Engineer: The target is an MPN domain-containing protein from Chloroflexota, possibly just one domain of it: MKIELSKALQQDIFKQMEGTFPNEGGGFLLGSKSGDTVSIVDVIQIENTFETEEQYHRYAMSPKNWADMEDTADDRGLTLVGYYHSHPDSPAIPSEYDRVHALPNFVYIISSVMSGKAVEMLVWLLRDDRSAFDAQELVVQP

The starting design is a 77-residue minibinder: NEEVEELKKENKEELEDFLKHVARKLERLRKKHGNSPELIRAFLEYYLSVYNFLVMMAKEEVEELKEKLKKEEKKKQ

In silico complex, binder last:
């Protein structure tokens, strides 16, 4: 699968994730899907503050928040196509926690933020049987 | 435990509201494109996968609360 986003949007995501360091940051990816290509054109950052990382993820993936994000995407003429988050001081590789808490056919962007600097962005798709993530082609457009 | 049962009730209500949300989206699809079997099937397949995912997340939330309460009991003597 080919995943497209603009350079400007990639830099905005990097800034968000550098800004939340040393904590995980993230949000939802908005765009459209056509054939084997997902075009990401907007994001919704999750800015809520919670006492624990578990509470943060639970809020992001609740039925209420999902419906709210879909309504937001609809209002912008887009669809909810994925999720992005940072790995502070770790590689942009999905963890076991990421695998267990992922949706098939949903795009996952992971950015590695090393010592407060975003250094890598990789894109992942969970297999239909949920056994592993497969890396996808990231196309950064001017 | 009363805290666990309250969370389960809240999760059930949120999942029911999500299904109402899906029903509204389906009605908009039907109004825009008619009763195309292909589009309705694709819609249902997608939202079944999302619903199953959200149910899984809700169940894990309950298990996380149970584990938190167990840790609090051990910490308090």
């Amino acid at each position: 699968m080919k995943i497209e986003l603009s350079k400007a949007l990639q830099q905005d995501i990097f800034k968000q994730m550098e800004g939340t360091f040393p904590n995980e940051g993230g949000g939802f990816l908005l765009g459209s899907k056509s054939g084997d290509t997902v075009s990401i054109v907007d994001v919704i950052q999750i800015e809520n503050t919670f006492e624990t990382e578990e509470q943060y993820h639970r809020y992001a993936m609740s039925p209420k928040n999902w419906a709210d994000m879909e309504d937001t995407a609809d209002d912008r003429g887009l669809t909810l196509v994925g999720y992005y988050h940072s790995h502070p001081d770790s590689p942009a590789i999905p963890s076991e926690y990421d695998r267990v808490h992922a949706l098939p056919n949903f795009v996952y962007i992971i950015s590695s933020v090393m010592s407060g600097k975003a250094v890598e962005m990789l894109v992942w798709l969970l297999r239909d049987d949920r056994s592993a993530f497969d890396a996808q082609e990231l196309v950064v457009q001017p | 435990n009363e805290e666990v049962e309250e969370l389960k009730k809240e999760n059930k209500e949120e999942l029911e509201d999500f299904l109402k949300h899906v029903a509204r989206k389906l009605e908009r699809l039907r109004k825009k494109h008619g009763n195309s079997p292909e589009l309705i099937r694709a819609f249902l397949e997608y939202y079944l996968s999302v619903y199953n995912f959200l149910v899984m997340m809700a169940k894990e939330e309950v298990e996380e609360l149970k584990e938190k309460l167990k840790k609090e009991e051990k910490k308090k003597q």

How does it sit?

Analyst: Every structure and binding outcome here is a computed prediction, not a measurement. Two binder helices lie against a mostly helical surface. On the first, E14 and L15 rest on target P63, F18 on target W66, and H21 on target A67 and E70, while K25 and R28 form salt bridges with target D74. On the second, Y47 hydrogen-bonds to target E70, and V50, F53 and L54 gather around target W66. Binder F53, M56, M57 and E60 surround target H101, and E61 and E64 meet target R58.

Engineer: With that as the baseline, where does E14Y land?

Analyst: Below it, in the prediction. The tyrosine keeps target P63 and adds target K64. Elsewhere, binder H21 shifts from target A67 toward D74, and binder Y47 loses its hold on target E70. That rearrangement may cost more than the ring gains.

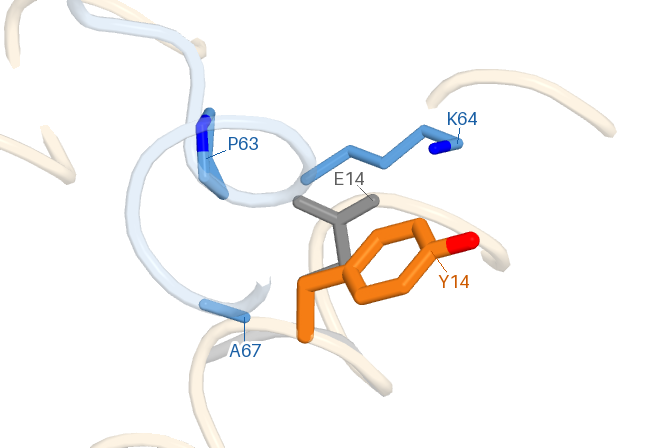
E14Y near target P63, K64 and A67, with the old binder laid onto the new pose, the old side chain gray, the new one orange and target residues blue. Only one of the repeated predictions is pictured each time, with dashes for its possible hydrogen bonds; the text goes by what most predictions agree on, which may be fewer bonds.

Engineer: Would E14M/F18S tighten or loosen the grip on the target?

Analyst: It is predicted to loosen it greatly. Methionine still lies against target P63, but serine gives up the phenylalanine's packing on target W66 and only grazes P63. Binder L15 also leaves that proline. Lost nonpolar cover is a plausible cause, despite new salt bridges elsewhere, though the two mutations aren't separated here.

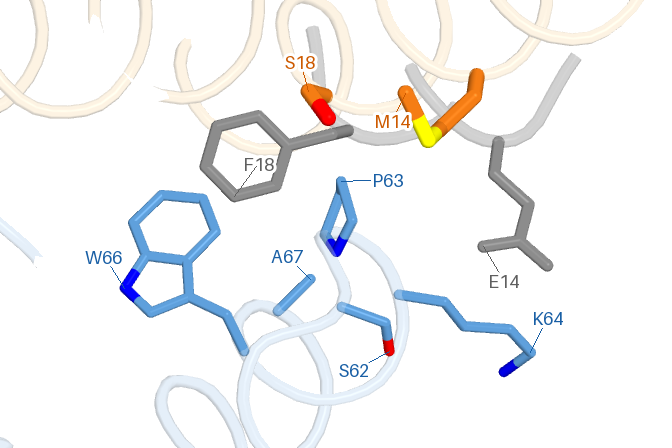
E14M/F18S beside target P63, K64 and W66.

Engineer: Is E14L/F18M/Y47F/E64K a stronger or weaker binder than the baseline?

Analyst: Far weaker, as modelled, with no reliable bound arrangement to inspect. Y47F removes the hydroxyl that bonded to target E70, E64K reverses the charge facing target R58, and the other two alter the packing over target P63 and W66. Any of these could contribute.

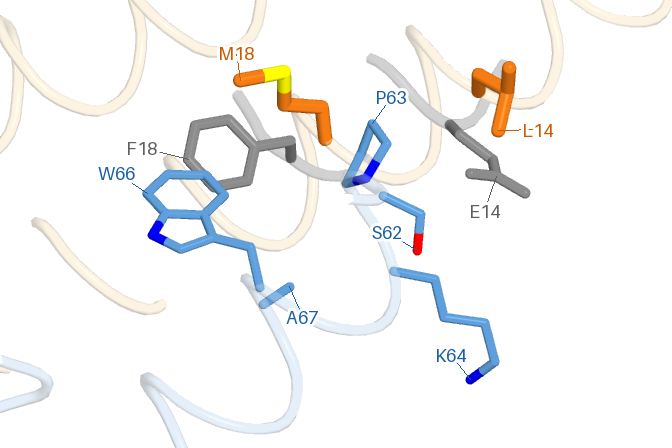
F18M and E14L with target P63, W66 and A67.

Engineer: What happens to affinity when E14T is introduced?

Analyst: Predicted affinity falls. Like tyrosine, threonine keeps target P63 and picks up target K64, so the contacts don't explain the drop. Both mutations remove a negative charge near that lysine, which may matter even without a direct salt bridge.

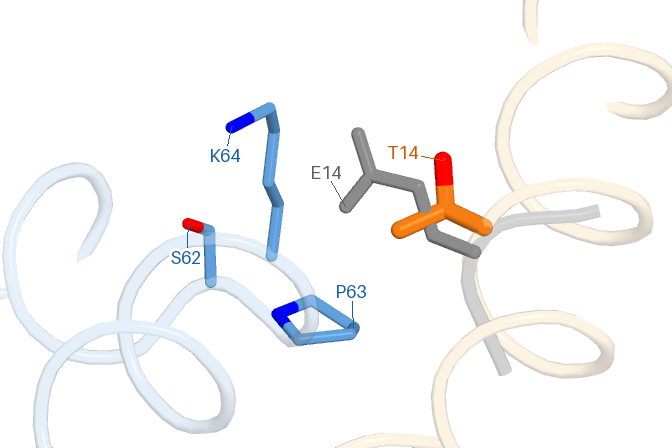
E14T next to target S62, P63 and K64.

Engineer: Where does E14Q/L15V/H21R/M57D land relative to the baseline?

Analyst: Far below it by prediction, and its placement is uncertain. Previously, E14 and L15 touched target P63, H21 bonded to target E70, and M57 nestled among target H57, M61 and H101. Burying an aspartate there would probably be costly, but it is only one of four suspects.

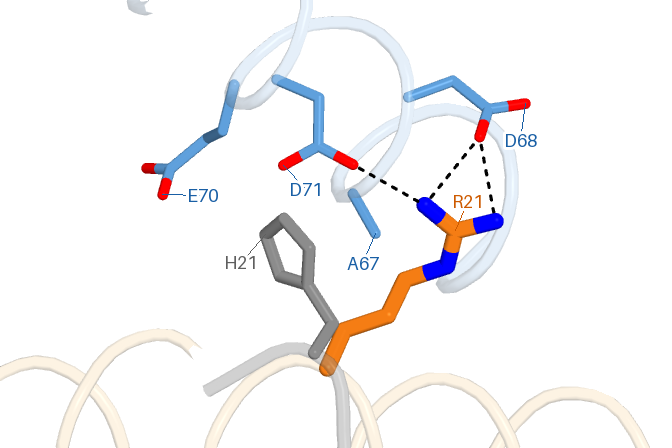
H21R with target A67, D68, E70 and D71.

Engineer: Would S49D tighten or loosen the grip?

Analyst: Tighten it, according to the prediction, so this candidate becomes the baseline. Serine and aspartate at this second-helix position both just brush target L103, which leaves the gain unexplained by contacts.

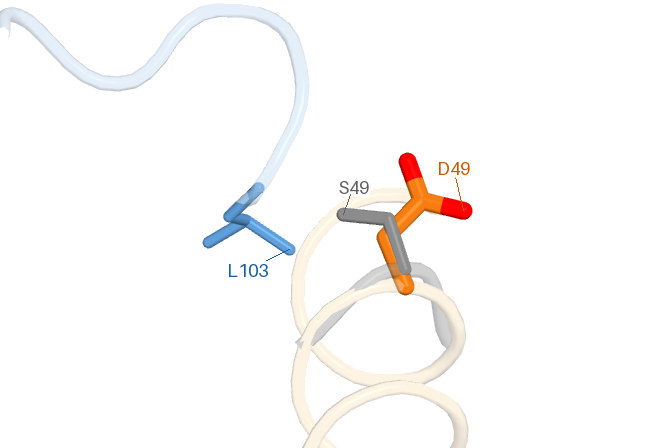
S49D beside target L103.

Engineer: Does E14M/F18Y/K25Q/Y46D make a stronger or weaker binder?

Analyst: A much weaker one is expected. Positions 14 and 18 keep their packing, but Q25 trades the salt bridge to target D74 for hydrogen bonds to D71 and D74. Binder Y46 lightly touched target W66, E70, L80 and F106, whereas D46 only skims target N105. Binder F53, M57 and E61 each lose some packing too. Removing a positive charge and adding a negative one probably suits this acidic patch poorly.

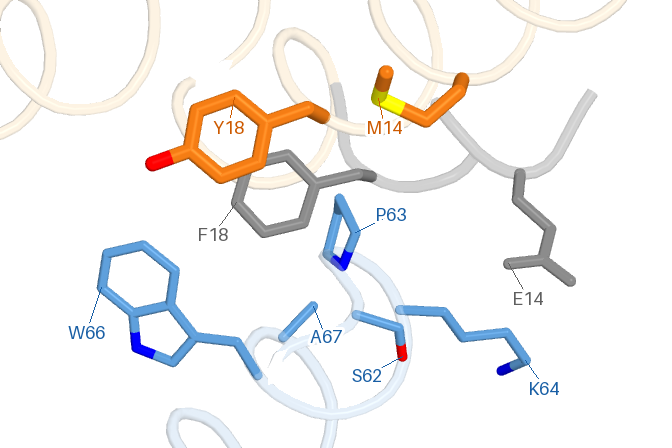
F18Y and E14M alongside target P63, K64 and W66.

Engineer: What happens to affinity with K25R/Y46R/L54M/E64D?

Analyst: Computed affinity rises, and all four mutations join S49D in the baseline. R25 keeps the salt bridge to target D74 and adds one to target E70. R46 also pairs with E70, which the tyrosine hardly reached. M54 retains target P63 and W66. D64 keeps target R58 and no longer sits close to the like-charged target E54. Binder D49 gains target P104, although L15 loses its packing on target P63 and F53 on target W66. Better charge matching is a reasonable explanation, but no single mutation can take the credit.

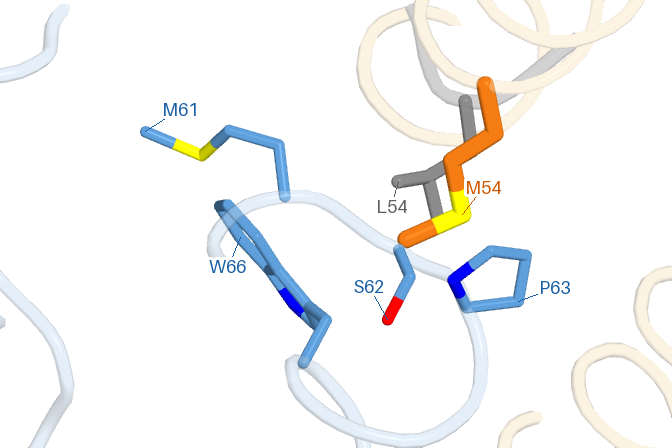
L54M among target M61, S62, P63 and W66.

Engineer: Where does F18M/R25Q/D49H/M57E land against that baseline?

Analyst: It is predicted to land far below, without a dependable pose. It removes the ring over target P63 and W66 and the arginine bridging target E70 and D74. It also replaces the aspartate by target P104 and puts a charge where methionine lay against target R58 and H101. Their effects can't be told apart.

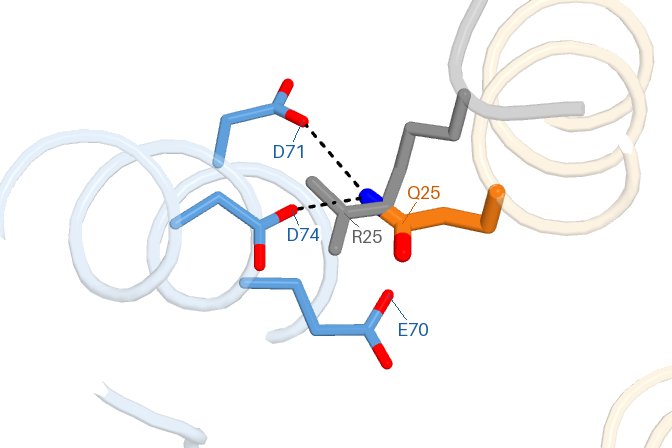
R25Q with target E70, D71 and D74.

Engineer: Would R28M/E60K tighten or loosen the grip?

Analyst: Loosen it sharply, as computed. M28 cannot keep the salt bridge to target D74. K60 rests on target V100, giving up the glutamate's hydrogen bond and packing with target H101. Binder F53 also slides from target M61 toward P104 and R130. Two polar anchors go together, and a new bridge from binder R24 to target D71 apparently doesn't compensate.

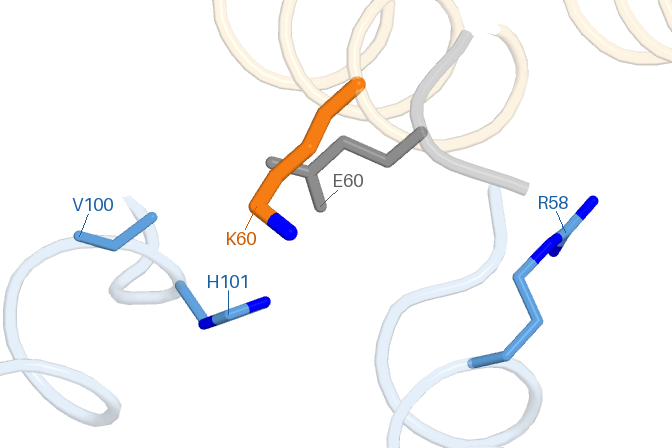
E60K near target R58, V100 and H101.

Engineer: Is L15V/V50T stronger or weaker than the baseline?

Analyst: Much weaker in the prediction, which finds no convincing placement. L15 made only slight contact with target P63, while V50 sat against target W66. Threonine is about valine's size but brings a hydroxyl to that nonpolar contact, and valine favors helices less than leucine does. Either could hurt.

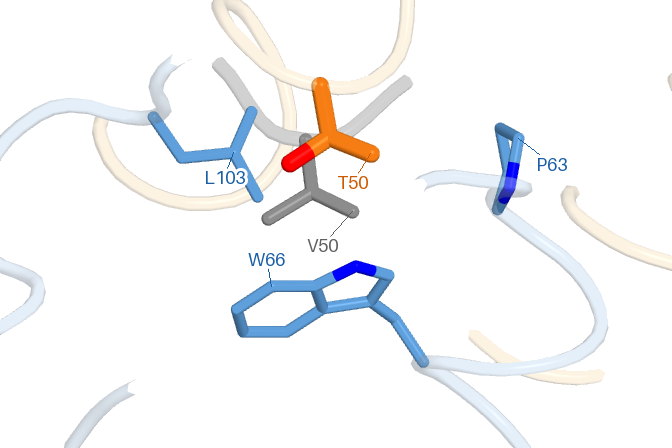
V50T with target P63, W66 and L103.

Engineer: What does F18S alone do to affinity?

Analyst: Predicted affinity falls steeply, and the bound pose becomes uncertain. F18 covered both target P63 and W66, a span serine cannot reach. With the mutation isolated, the large nonpolar ring looks important, and its loss may also explain the E14M/F18S result.

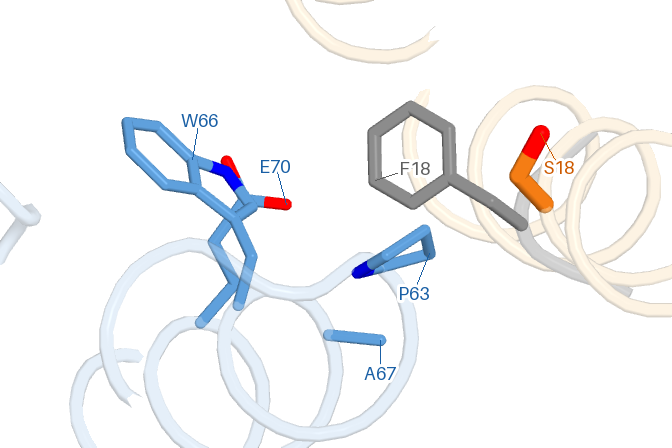
F18S laid onto the earlier design's pose, with target P63, W66, A67 and E70.

Engineer: Where does R24Q/F53H/M56A/E60I land?

Analyst: Far below the baseline, as modelled, with no trustworthy new contacts to read. R24 had no steady partner, but F53, M56 and E60 all touched target H101. Making one more polar, shortening another and removing the third's hydrogen bond plausibly dismantles that cluster.

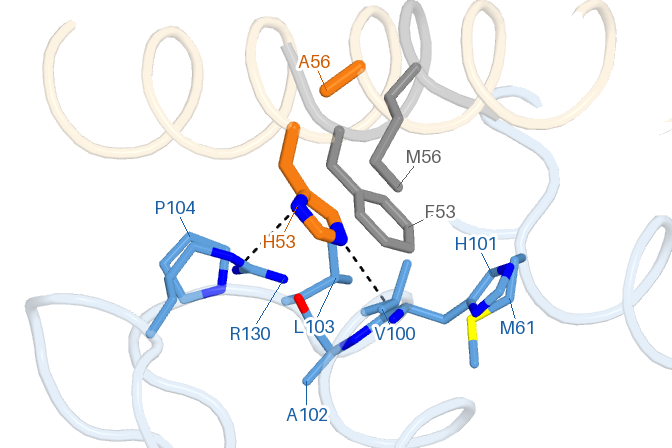
F53H and M56A with target M61, V100, H101 and L103.

Engineer: Would K75E tighten or loosen the grip?

Analyst: Likely neither, going by the prediction. This position near the end of the second helix makes no lasting target contact with either charge. The baseline keeps K75.

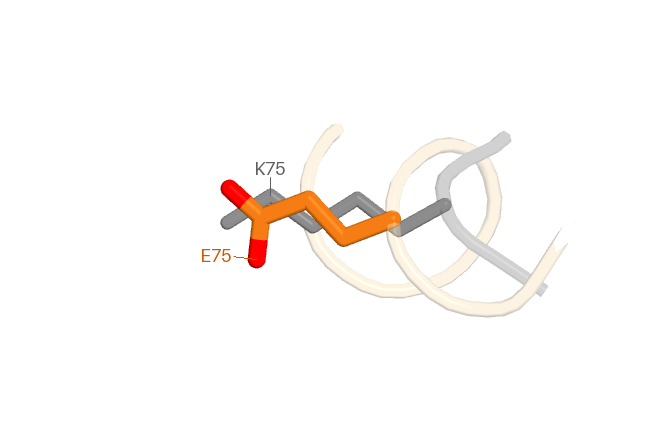
K75E, with no target residue close enough to be drawn.

Engineer: Is the M56K candidate a stronger or weaker binder?

Analyst: It is expected to be weaker. Methionine lay against target H101. Lysine instead hydrogen-bonds to the backbone of target V100 and brings its charge close to target R130. Repulsion and lost packing probably outweigh the new bond.

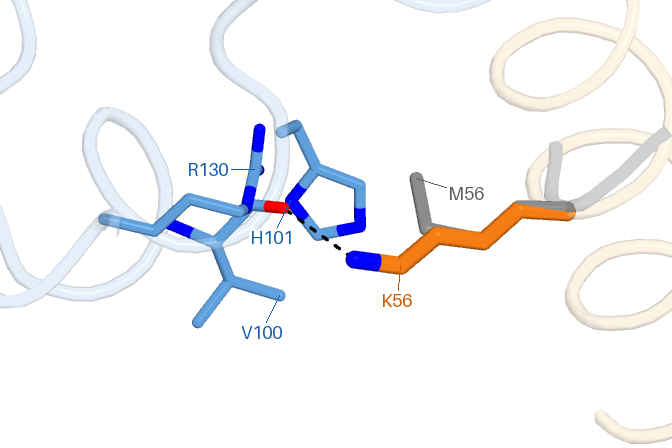
M56K beside target V100, H101 and R130.

Engineer: What happens to affinity when F53L/K75E is introduced?

Analyst: Modelled affinity rises, and both mutations enter the baseline. K75E alone made little difference, so F53L is the likely cause. Leucine keeps target H101 and L103 while letting go of target M61. Meanwhile, binder L15 regains target P63, V50 reaches target L103, and M56 adds target V100. The smaller nonpolar side chain may let its neighbors settle closer.

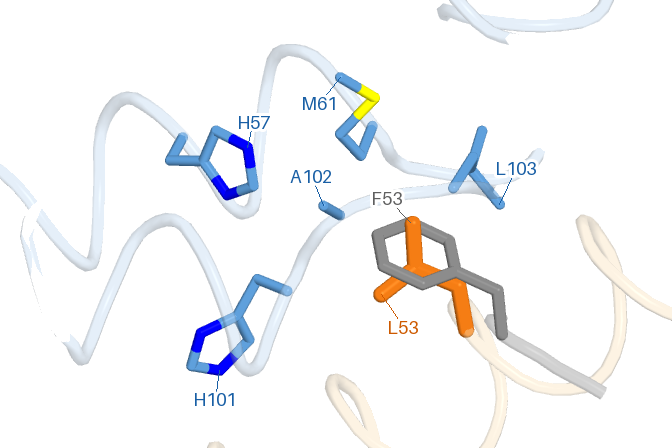
F53L among target H57, M61, H101 and L103.

Engineer: Which design comes out best overall?

Analyst: The one carrying K25R/Y46R/S49D/F53L/L54M/E64D/K75E. It is predicted to bind far better than the start, with a confidently modelled interface: NEEVEELKKENKEELEDFLKHVARRLERLRKKHGNSPELIRAFLERYLDVYNLMVMMAKEEVEDLKEKLKKEEKEKQ

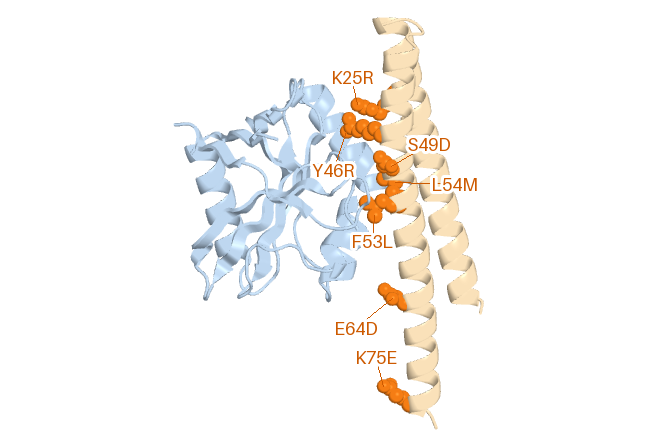
The whole final complex, with the target pale blue, the binder pale orange and side chains that differ from the start as orange spheres.

Engineer: So what does this target want from a binder?

Analyst: The predictions favor a nonpolar center flanked by matched charges. Target P63 and W66 take binder L15, F18, V50 and M54, with the clearest evidence for the ring at 18. The surface around target H101 and L103 takes leucine at 53 and methionines at 56 and 57, with binder E60 supplying a hydrogen bond.

On one flank, target E70 and D74 pair with arginines at 25, 28 and 46. Binder H21 and Y47 add hydrogen bonds to E70, and R46 also reaches the backbone of target L80. On the other flank, an acidic residue at 64 meets target R58. Glutamate at 14 and aspartate at 49 are favored too, for less obvious reasons.

The predictions argue against serine at 18, lysine at 56, and tyrosine or threonine at 14. More tentatively, because those mutations came in groups, they also discourage polar side chains at 50, 53 and 57, and stripping positive charge from the side facing the target's acidic patch.